The starting design is an antibody Fv modelled against a DUF5318 domain-containing protein from Actinomycetota.

Target sequence: MLATVDYTLAKRALLNDVRTGMTSWTDVCDAHPELMRAAKHVGESSRRDCPVCSKTKLRLVTYVYGDGLREENGRVWPLDVGLSMAADRPGSWCYVVEVCVECQWNHLSEAFVARAV

Starting design: VH: EVQLQESGPSLVKPSQTLSLTCSVTGDLDTLHGVSWIRKFPGNKLEYMGYIDSTGDTEYHPSLKSRISITRDTSKNQYYLQLNSVTTEDTATYYCASIKGDVWGAGTTVTVSS VL: DIVLTQSPATLSVTPGDSVSLSCRASQSVGLQLHWYQQKSHESPRLLIKYASHRVSGIPSRFSGSGSGTDFTLSINSVETEDFGMYFCQQIDSDPYTFGGGTKLEIK

Modelled complex:
Amino acid sequence: MLATVDYTLAKRALLNDVRTGMTSWTDVCDAHPELMRAAKHVGESSRRDCPVCSKTKLRLVTYVYGDGLREENGRVWPLDVGLSMAADRPGSWCYVVEVCVECQWNHLSEAFVARAV
Amino acid sequence: EVQLQESGPSLVKPSQTLSLTCSVTGDLDTLHGVSWIRKFPGNKLEYMGYIDSTGDTEYHPSLKSRISITRDTSKNQYYLQLNSVTTEDTATYYCASIKGDVWGAGTTVTVSS
Amino acid sequence: DIVLTQSPATLSVTPGDSVSLSCRASQSVGLQLHWYQQKSHESPRLLIKYASHRVSGIPSRFSGSGSGTDFTLSINSVETEDFGMYFCQQIDSDPYTFGGGTKLEIK
Repeated sequence: MLATVDYTLAKRALLNDVRTGMTSWTDVCDAHPELMRAAKHVGESSRRDCPVCSKTKLRLVTYVYGDGLREENGRVWPLDVGLSMAADRPGSWCYVVEVCVECQWNHLSEAFVARAV
Repeated sequence: EVQLQESGPSLVKPSQTLSLTCSVTGDLDTLHGVSWIRKFPGNKLEYMGYIDSTGDTEYHPSLKSRISITRDTSKNQYYLQLNSVTTEDTATYYCASIKGDVWGAGTTVTVSS
Repeated sequence: DIVLTQSPATLSVTPGDSVSLSCRASQSVGLQLHWYQQKSHESPRLLIKYASHRVSGIPSRFSGSGSGTDFTLSINSVETEDFGMYFCQQIDSDPYTFGGGTKLEIK
């Protein structure tokens, strides 16, 4: 069983800062090279356009953190694998990240944690 | 769902260039690039390289001097070009999604005089 | 290059038997290992990704386990359609490499 955290409000606030010029778009289009490679190769296509460049659909990948993952802790996974890993490990977190492969926009979309009883 | 289909010649002479096409149909938004893999006589598989959704390529080091993987997004086609072939390039050639979950049917290429 | 050694090379079984196929890597690949099935005259079919994640549509009799250098594909109660070649693939390091395969054949 997974509890969820939604980052829609944080994302909207950041994009408003970009739109008004308080934050440069180059400061939000800064996906790490490892994240970019994961998004390009194993990212799941979403139906949402990149909110910055509008050139392509956002890709979804996951980061998974938790006990028992050892050297795999904090690595990037496909959406379905990451959700499954977190669901199987109570107390583990799966962070869903949206990525634009064209402009390197990236932001948390959701986070999931498997709950104990 | 997405489907991949290889096409090209079944016979190529030594020293010539092998050119293959991978045609893509179906849900194109789920395909994030194409890999080329070949299966030699004797059931040995070799990962030749890929081109990703942004056009970036990676090639097997042993093939790097003579391989080219390209794409035409307007035609939904991906291409393999292998220069200066020898009889040791005789194999069944597959295109596949980079994830490995979708494969073409394969095309057998014989390199012979 | 990371060498993947599959054993046994050939496994002869009767339908209904349960089997395990081994894949051993020359260095750790973490969980970055896939399993494929290839039947005669067909293209490879992805069965298990990331060592243990069964792909949608793959029968539950297939399972994968292992990490690092030692990996196992298990088939509980082999069915007649399961006969063919099985390959492991590592995706940890370029170039990606495949094992030499295990042929599962009818006894």

HC and LC mark the binder's heavy and light chains, each numbered sequentially rather than by an antibody scheme. All structures and binding effects here are computed, not measured, and may be mistaken.

The heavy chain covers the end of a target helix. HC Asp56 forms a salt bridge with target Lys40, HC Tyr50 and Ile98 lie against target His41, and HC His32 and Ser53 reach target Arg59. The light chain covers a more hydrophobic patch, where LC Tyr50 meets target Trp77, Pro78 and Val81, and LC Lys49 pairs with target Asp80. Each trial is compared with the reference, the best design so far.

Q: What happens with HC D52E and LC H53Y?

A: Predicted binding is essentially unchanged. HC Asp52 only grazes target Lys40 and His41, whereas the longer glutamate rests against Lys40 and pairs with Arg59. The LC tyrosine extends the histidine's contact with target Val81 to Ser84 and Met85. However, HC Thr54 loses its packing against target Lys40, which may offset these gains. Neither swap is kept.

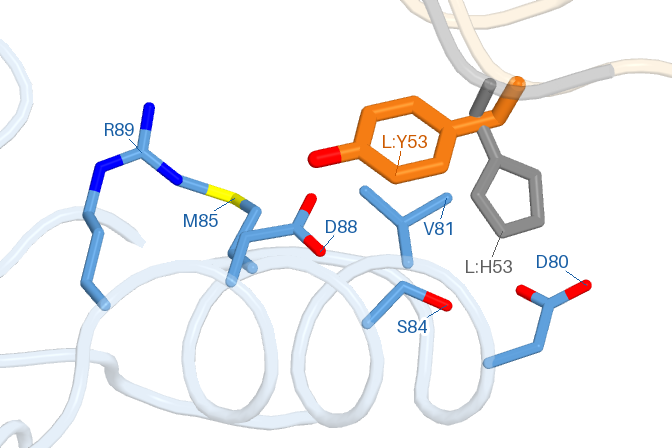
LC H53Y near target Val81, Ser84 and Met85, with the old side chain gray, the new one orange and target residues blue. Only one of the repeated predictions is pictured each time, with dashes for its possible hydrogen bonds; only those that persist from model to model count as bonds in the text.

Q: How does the design respond to HC K99R with LC Y50L?

A: The modelled interface deteriorates sharply. In the reference, HC Lys99 touches target Val42 and the LC Tyr50 ring spans target Trp77, Pro78 and Val81. Leucine may be a poor substitute for that broad surface, but the variant cannot be placed reliably, and either swap could be responsible.

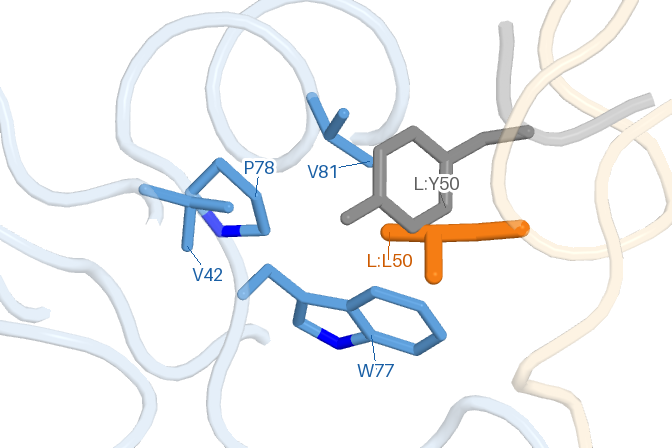
LC Y50L beside target Val42, Trp77, Pro78 and Val81.

Q: What about HC S53T with LC Y50F?

A: Predicted binding is greatly reduced, and no dependable pose emerges. Threonine adds a methyl group where HC Ser53 hydrogen-bonds to target Arg59, while phenylalanine keeps the LC ring but removes its hydroxyl. Swaps that look conservative can still be costly together.

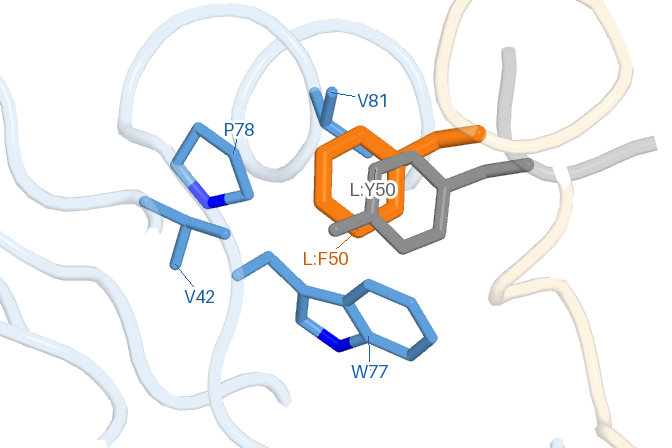
LC Y50F with target Trp77, Pro78 and Val81.

Q: What do HC H32N and LC V55E do?

A: The modelled interface improves, and both swaps enter the reference. In CDR-H1, His32 bonds to the backbone of target Gly43 and leans on Arg59. Asparagine, whose compact amide can both donate and accept hydrogen bonds, reaches the backbone of target Lys40, His41 and Gly43 and nestles against the first two. LC position 55 makes no lasting contact before or after, so asparagine is the likelier cause, though it is not tested alone.

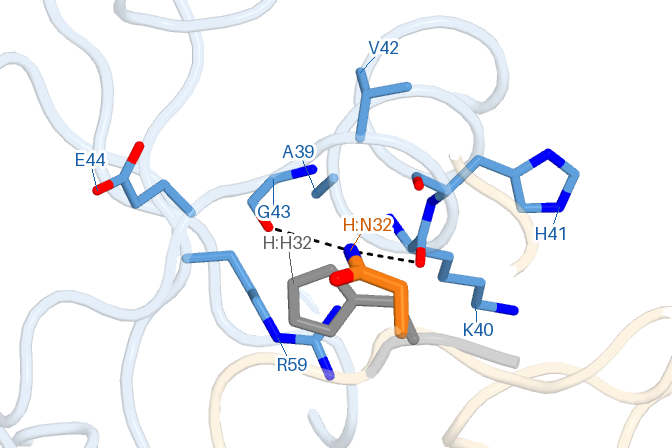
HC H32N among target Lys40, His41, Gly43 and Arg59.

Q: What follows from HC D29N and HC T54N?

A: Predicted binding is much reduced. HC Asp29 only brushes target Ser45 and Lys57, but HC Thr54 fits against target Lys40 and Val101. Trading its methyl-bearing side chain for a polar amide may spoil that fit, although the variant's position is too uncertain to confirm this.

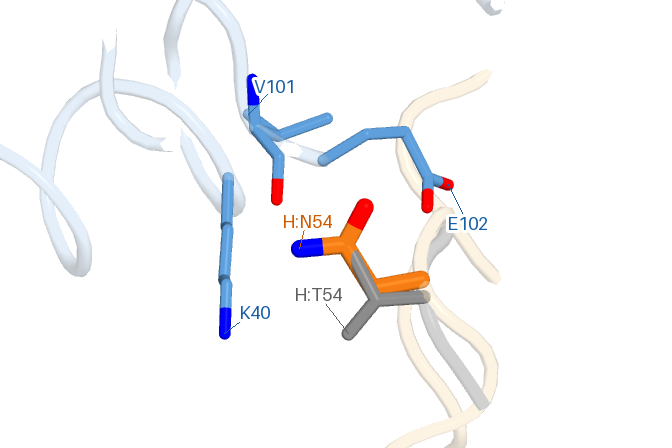
HC T54N, laid onto the earlier design's pose, near target Lys40, Val101 and Glu102.

Q: How do HC D27S and LC G30E fare?

A: They leave predicted binding about the same. HC position 27 gives up a faint contact with target Arg47. LC Gly30 only skims target Glu72, and its replacement forms a salt bridge with target Arg75. The light chain also gains packing on target Glu71 and Met85, but HC Asn32 loses its bond to the target His41 backbone. The added contacts bring no net benefit, so the reference stands.

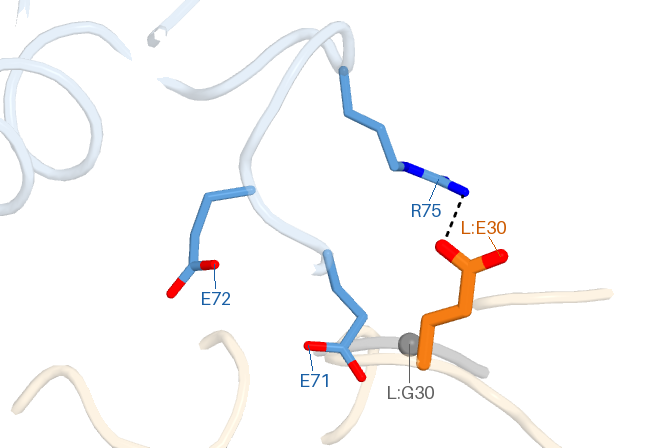
LC G30E near target Glu71, Glu72 and Arg75.

Q: What if HC S53G accompanies LC Y50F?

A: The modelled interface deteriorates severely, with no trustworthy placement of the binder. Glycine lacks the hydroxyl that HC Ser53 offers target Arg59, and it may loosen CDR-H2. As in the earlier pairing with threonine, the effect cannot be separated from that of removing the LC Tyr50 hydroxyl.

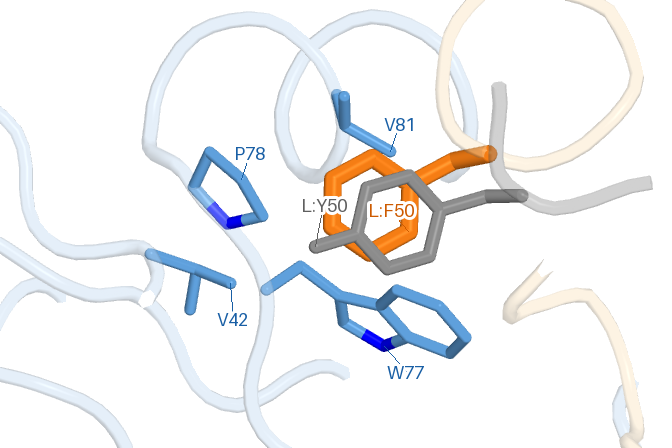
LC Y50F alongside target Val42, Trp77, Pro78 and Val81.

Q: What does LC L31N do alone?

A: Predicted binding is reduced. This CDR-L1 leucine lies against target Glu72 and Trp77, while asparagine keeps only Trp77. The two side chains are similar in size, which suggests that the spot beside the tryptophan ring prefers a nonpolar surface.

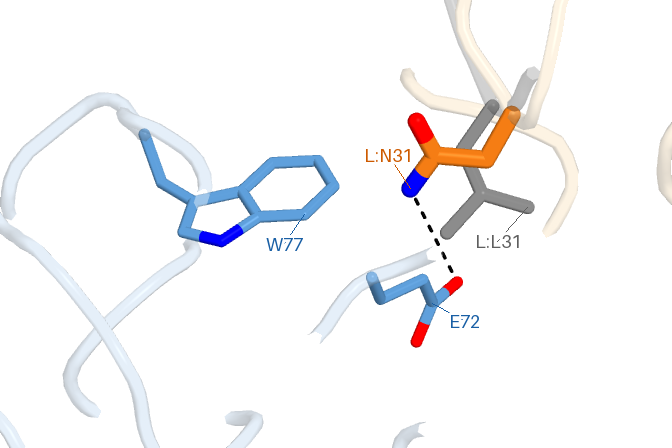
LC L31N next to target Glu72 and Trp77.

Q: And HC K99D by itself?

A: The modelled interface deteriorates. The long lysine in CDR-H3 rests on target Val42, but aspartate loses that contact and scarcely reaches His41. HC Asn32 also exchanges its bond to the target Lys40 backbone for one to Arg59. Losing lysine's hydrocarbon stretch is a plausible cause, though the reversed charge may matter too.

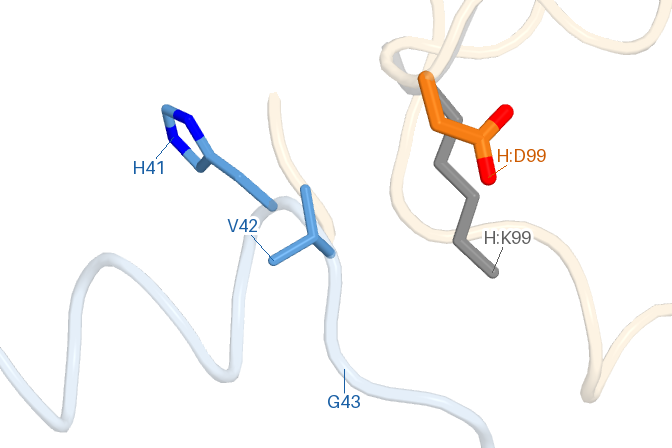
HC K99D by target His41, Val42 and Gly43.

Q: What comes of HC T54N with LC G30Y?

A: Predicted binding is strongly reduced, and the complex has no reliable arrangement. The threonine that meets target Lys40 and Val101 is replaced again, while a bulky ring takes the place of glycine near target Glu72. Two large losses now share HC T54N, which casts suspicion on it without isolating it.

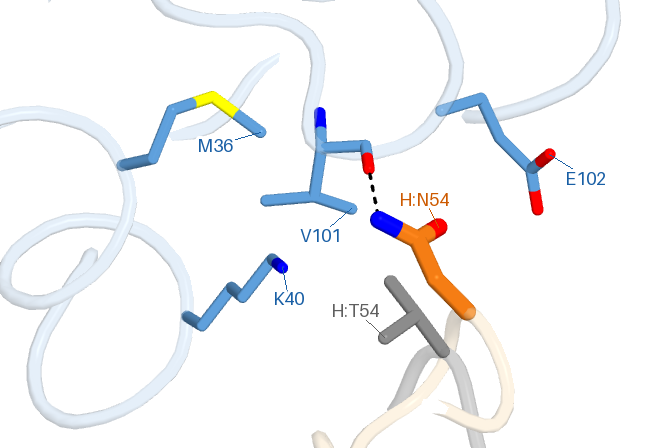
HC T54N with target Met36, Lys40, Val101 and Glu102.

Q: What is the effect of LC S93N?

A: Predicted binding is effectively unchanged. Neither serine nor asparagine at this CDR-L3 position holds a contact with the target, so there is probably little to gain or lose. The swap is not kept.

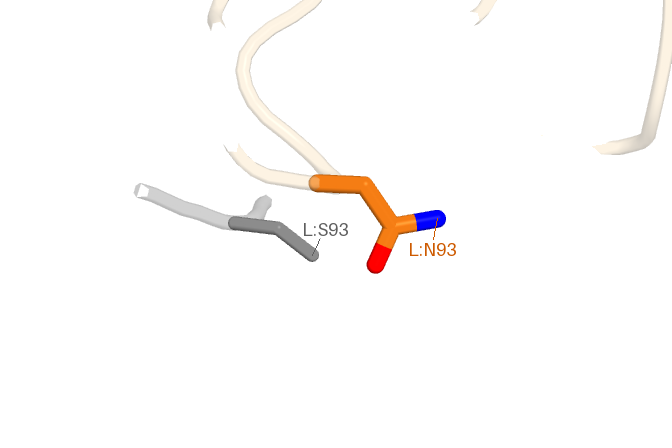
LC S93N, with no target residue close enough to be drawn.

Q: What happens when HC L31G joins LC L31Y?

A: The modelled interface deteriorates greatly, leaving no credible pose. HC Leu31 has only a glancing contact with target Arg59, but it may support its own loop in a way glycine cannot. Tyrosine may also be too large or polar for the place LC Leu31 fills beside target Glu72 and Trp77.

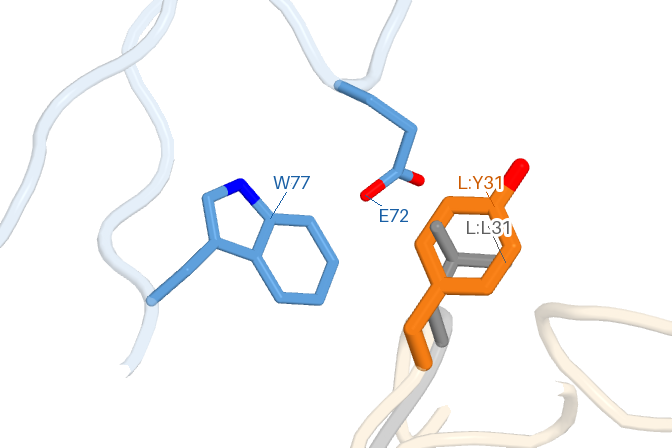
LC L31Y beside target Glu72 and Trp77.

Q: How does the design respond to HC Y50V with LC H53Y?

A: Predicted binding is improved, and both swaps are carried forward. LC Tyr53 again reaches beyond target Val81 to Ser84 and Met85. HC Val50 largely gives up the old ring's contact with target His41, and HC Asn32 loses its bond to the target Lys40 backbone. In return, HC Asp52 settles against target Lys40 and HC Glu58 pairs with target Arg37. The smaller valine may let CDR-H2 sit differently. LC H53Y brings no net gain in the first trial, so its surroundings or its partner swap probably matter.

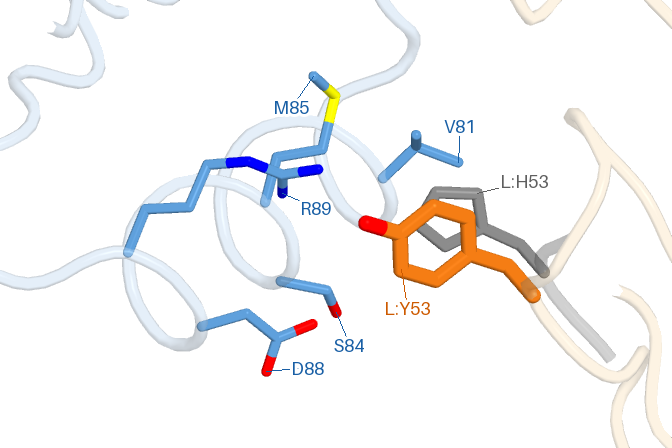
LC H53Y along target Val81, Ser84, Met85, Asp88 and Arg89.

Q: What do LC G30R and LC Y50I do together?

A: Predicted binding is sharply reduced. The arginine pairs with target Glu72 but puts a positive charge close to target Arg75, whose salt bridge with LC Asp92 disappears. Isoleucine keeps target Trp77 and Val81 yet misses Pro78, and HC Asp52 loses its packing on target Lys40. Repulsion and the missing ring could both contribute, and a new bond from HC Asn32 to target Arg59 does not compensate.

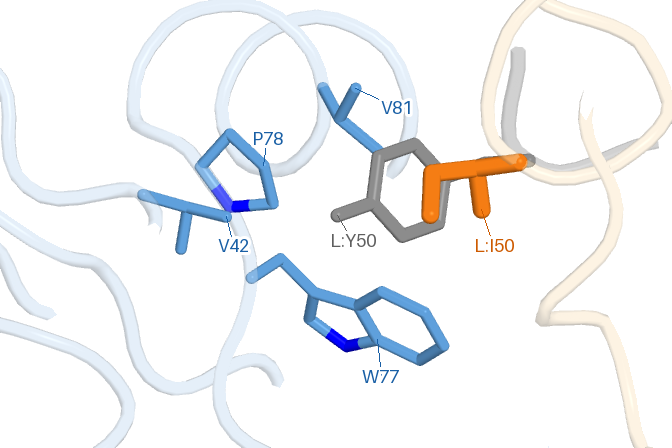
LC Y50I near target Trp77, Pro78 and Val81.

Q: What about LC S28I?

A: The modelled interface holds about level, and the reference stays. Serine sits at the fringe, just within reach of target Glu71, and isoleucine finds no steady partner. Extra hydrophobic surface presumably earns nothing without something to cover.

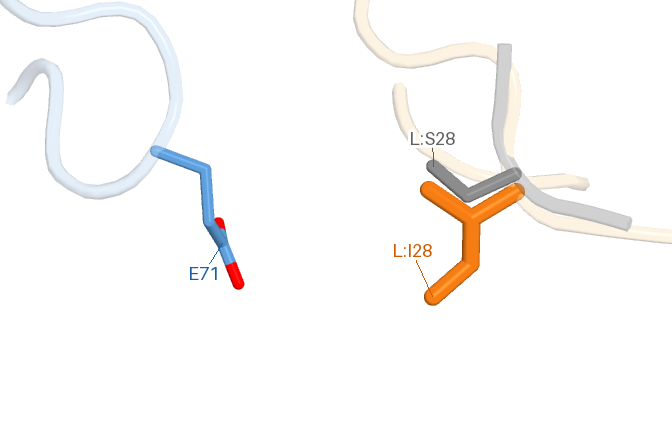
LC S28I near target Glu71.

Q: What follows from HC N32E and HC E58L?

A: The modelled interface deteriorates markedly. Glutamate at HC position 32 rests against target Glu44 and loses asparagine's bonds to the His41 and Gly43 backbone, perhaps because it is longer and cannot donate hydrogen bonds. Leucine loses the HC Glu58 salt bridge to target Arg37. Although HC Asp29 gains a backbone bond to target Ser45, the bridges from HC Asp56 to target Lys40 and LC Asp94 to target Arg37 vanish, as does the HC Lys99 contact with target Val42.

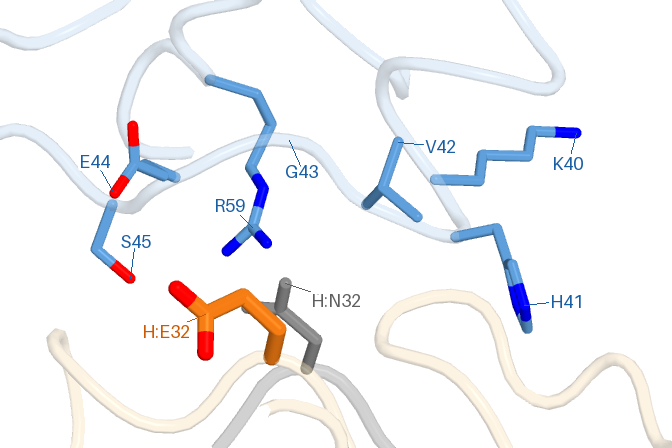
HC N32E among target His41, Gly43, Glu44 and Arg59.

Q: What does HC S53Y do alone?

A: Predicted binding is improved, and the swap joins the reference. Tyrosine keeps serine's hydrogen bond to target Arg59 and adds packing against Lys40 and Arg59, whose long side chains likely suit an aromatic face. Elsewhere, hydrogen bonds appear from HC Asn32 to target Arg59 and from LC Tyr53 to target Asp88.

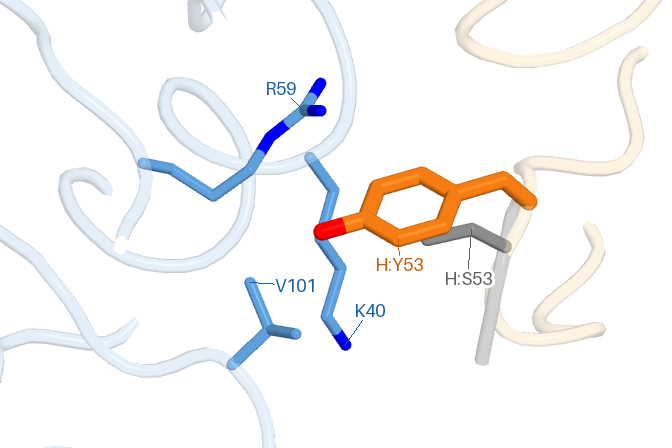
HC S53Y with target Lys40, Arg59 and Val101.

Q: How do HC I98V and LC Y50F fare?

A: Predicted binding is reduced. Valine still touches target His41, and phenylalanine still covers target Trp77, Pro78 and Val81. The one visible loss is the bond from LC Tyr53 to target Asp88, so the contacts explain little and single out neither swap.

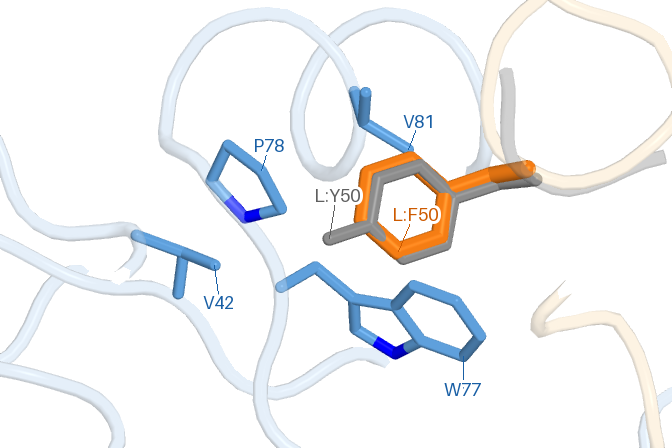
LC Y50F next to target Val42, Trp77, Pro78 and Val81.

The best design overall carries HC H32N, Y50V and S53Y together with LC H53Y and V55E. Its predicted binding is greatly improved over the start, and its interface is modelled with confidence.

Final design: VH: EVQLQESGPSLVKPSQTLSLTCSVTGDLDTLNGVSWIRKFPGNKLEYMGVIDYTGDTEYHPSLKSRISITRDTSKNQYYLQLNSVTTEDTATYYCASIKGDVWGAGTTVTVSS VL: DIVLTQSPATLSVTPGDSVSLSCRASQSVGLQLHWYQQKSHESPRLLIKYASYRESGIPSRFSGSGSGTDFTLSINSVETEDFGMYFCQQIDSDPYTFGGGTKLEIK

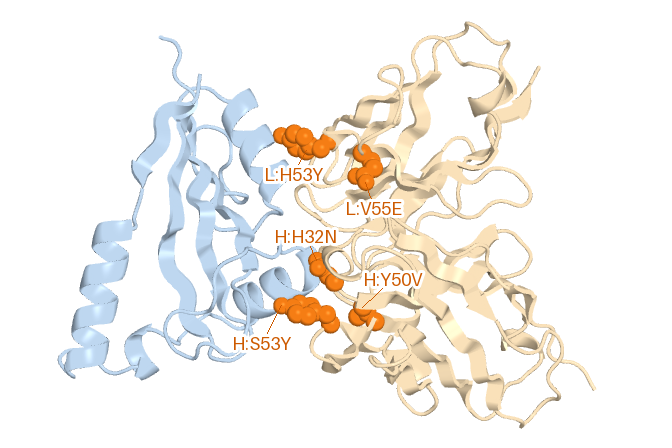
The whole final complex, with the target pale blue, the binder pale orange and side chains that differ from the start as orange spheres.

On the heavy chain, the predictions favor a compact amide at position 32 to bond with the target backbone at His41 and Gly43, and a tyrosine at 53 that both packs and hydrogen-bonds at target Arg59. They also favor keeping HC Thr54 by target Val101, HC Ile98 by target His41 and the long HC Lys99 over target Val42, while a small residue is accommodated at HC position 50. Acidic side chains meet the target's positive charges: HC Asp56 for Lys40, HC Glu58 and LC Asp94 for Arg37, and LC Asp92 for Arg75.

On the light chain, the predictions favor leucine at 31 and tyrosines at 50 and 53 across the target surface from Trp77 to Met85, with LC Lys49 facing target Asp80. They argue directly against LC L31N and HC K99D. Replacing LC Tyr50 or HC Thr54, or adding positive charge beside target Arg75, also looks best avoided, though that evidence comes only from paired swaps.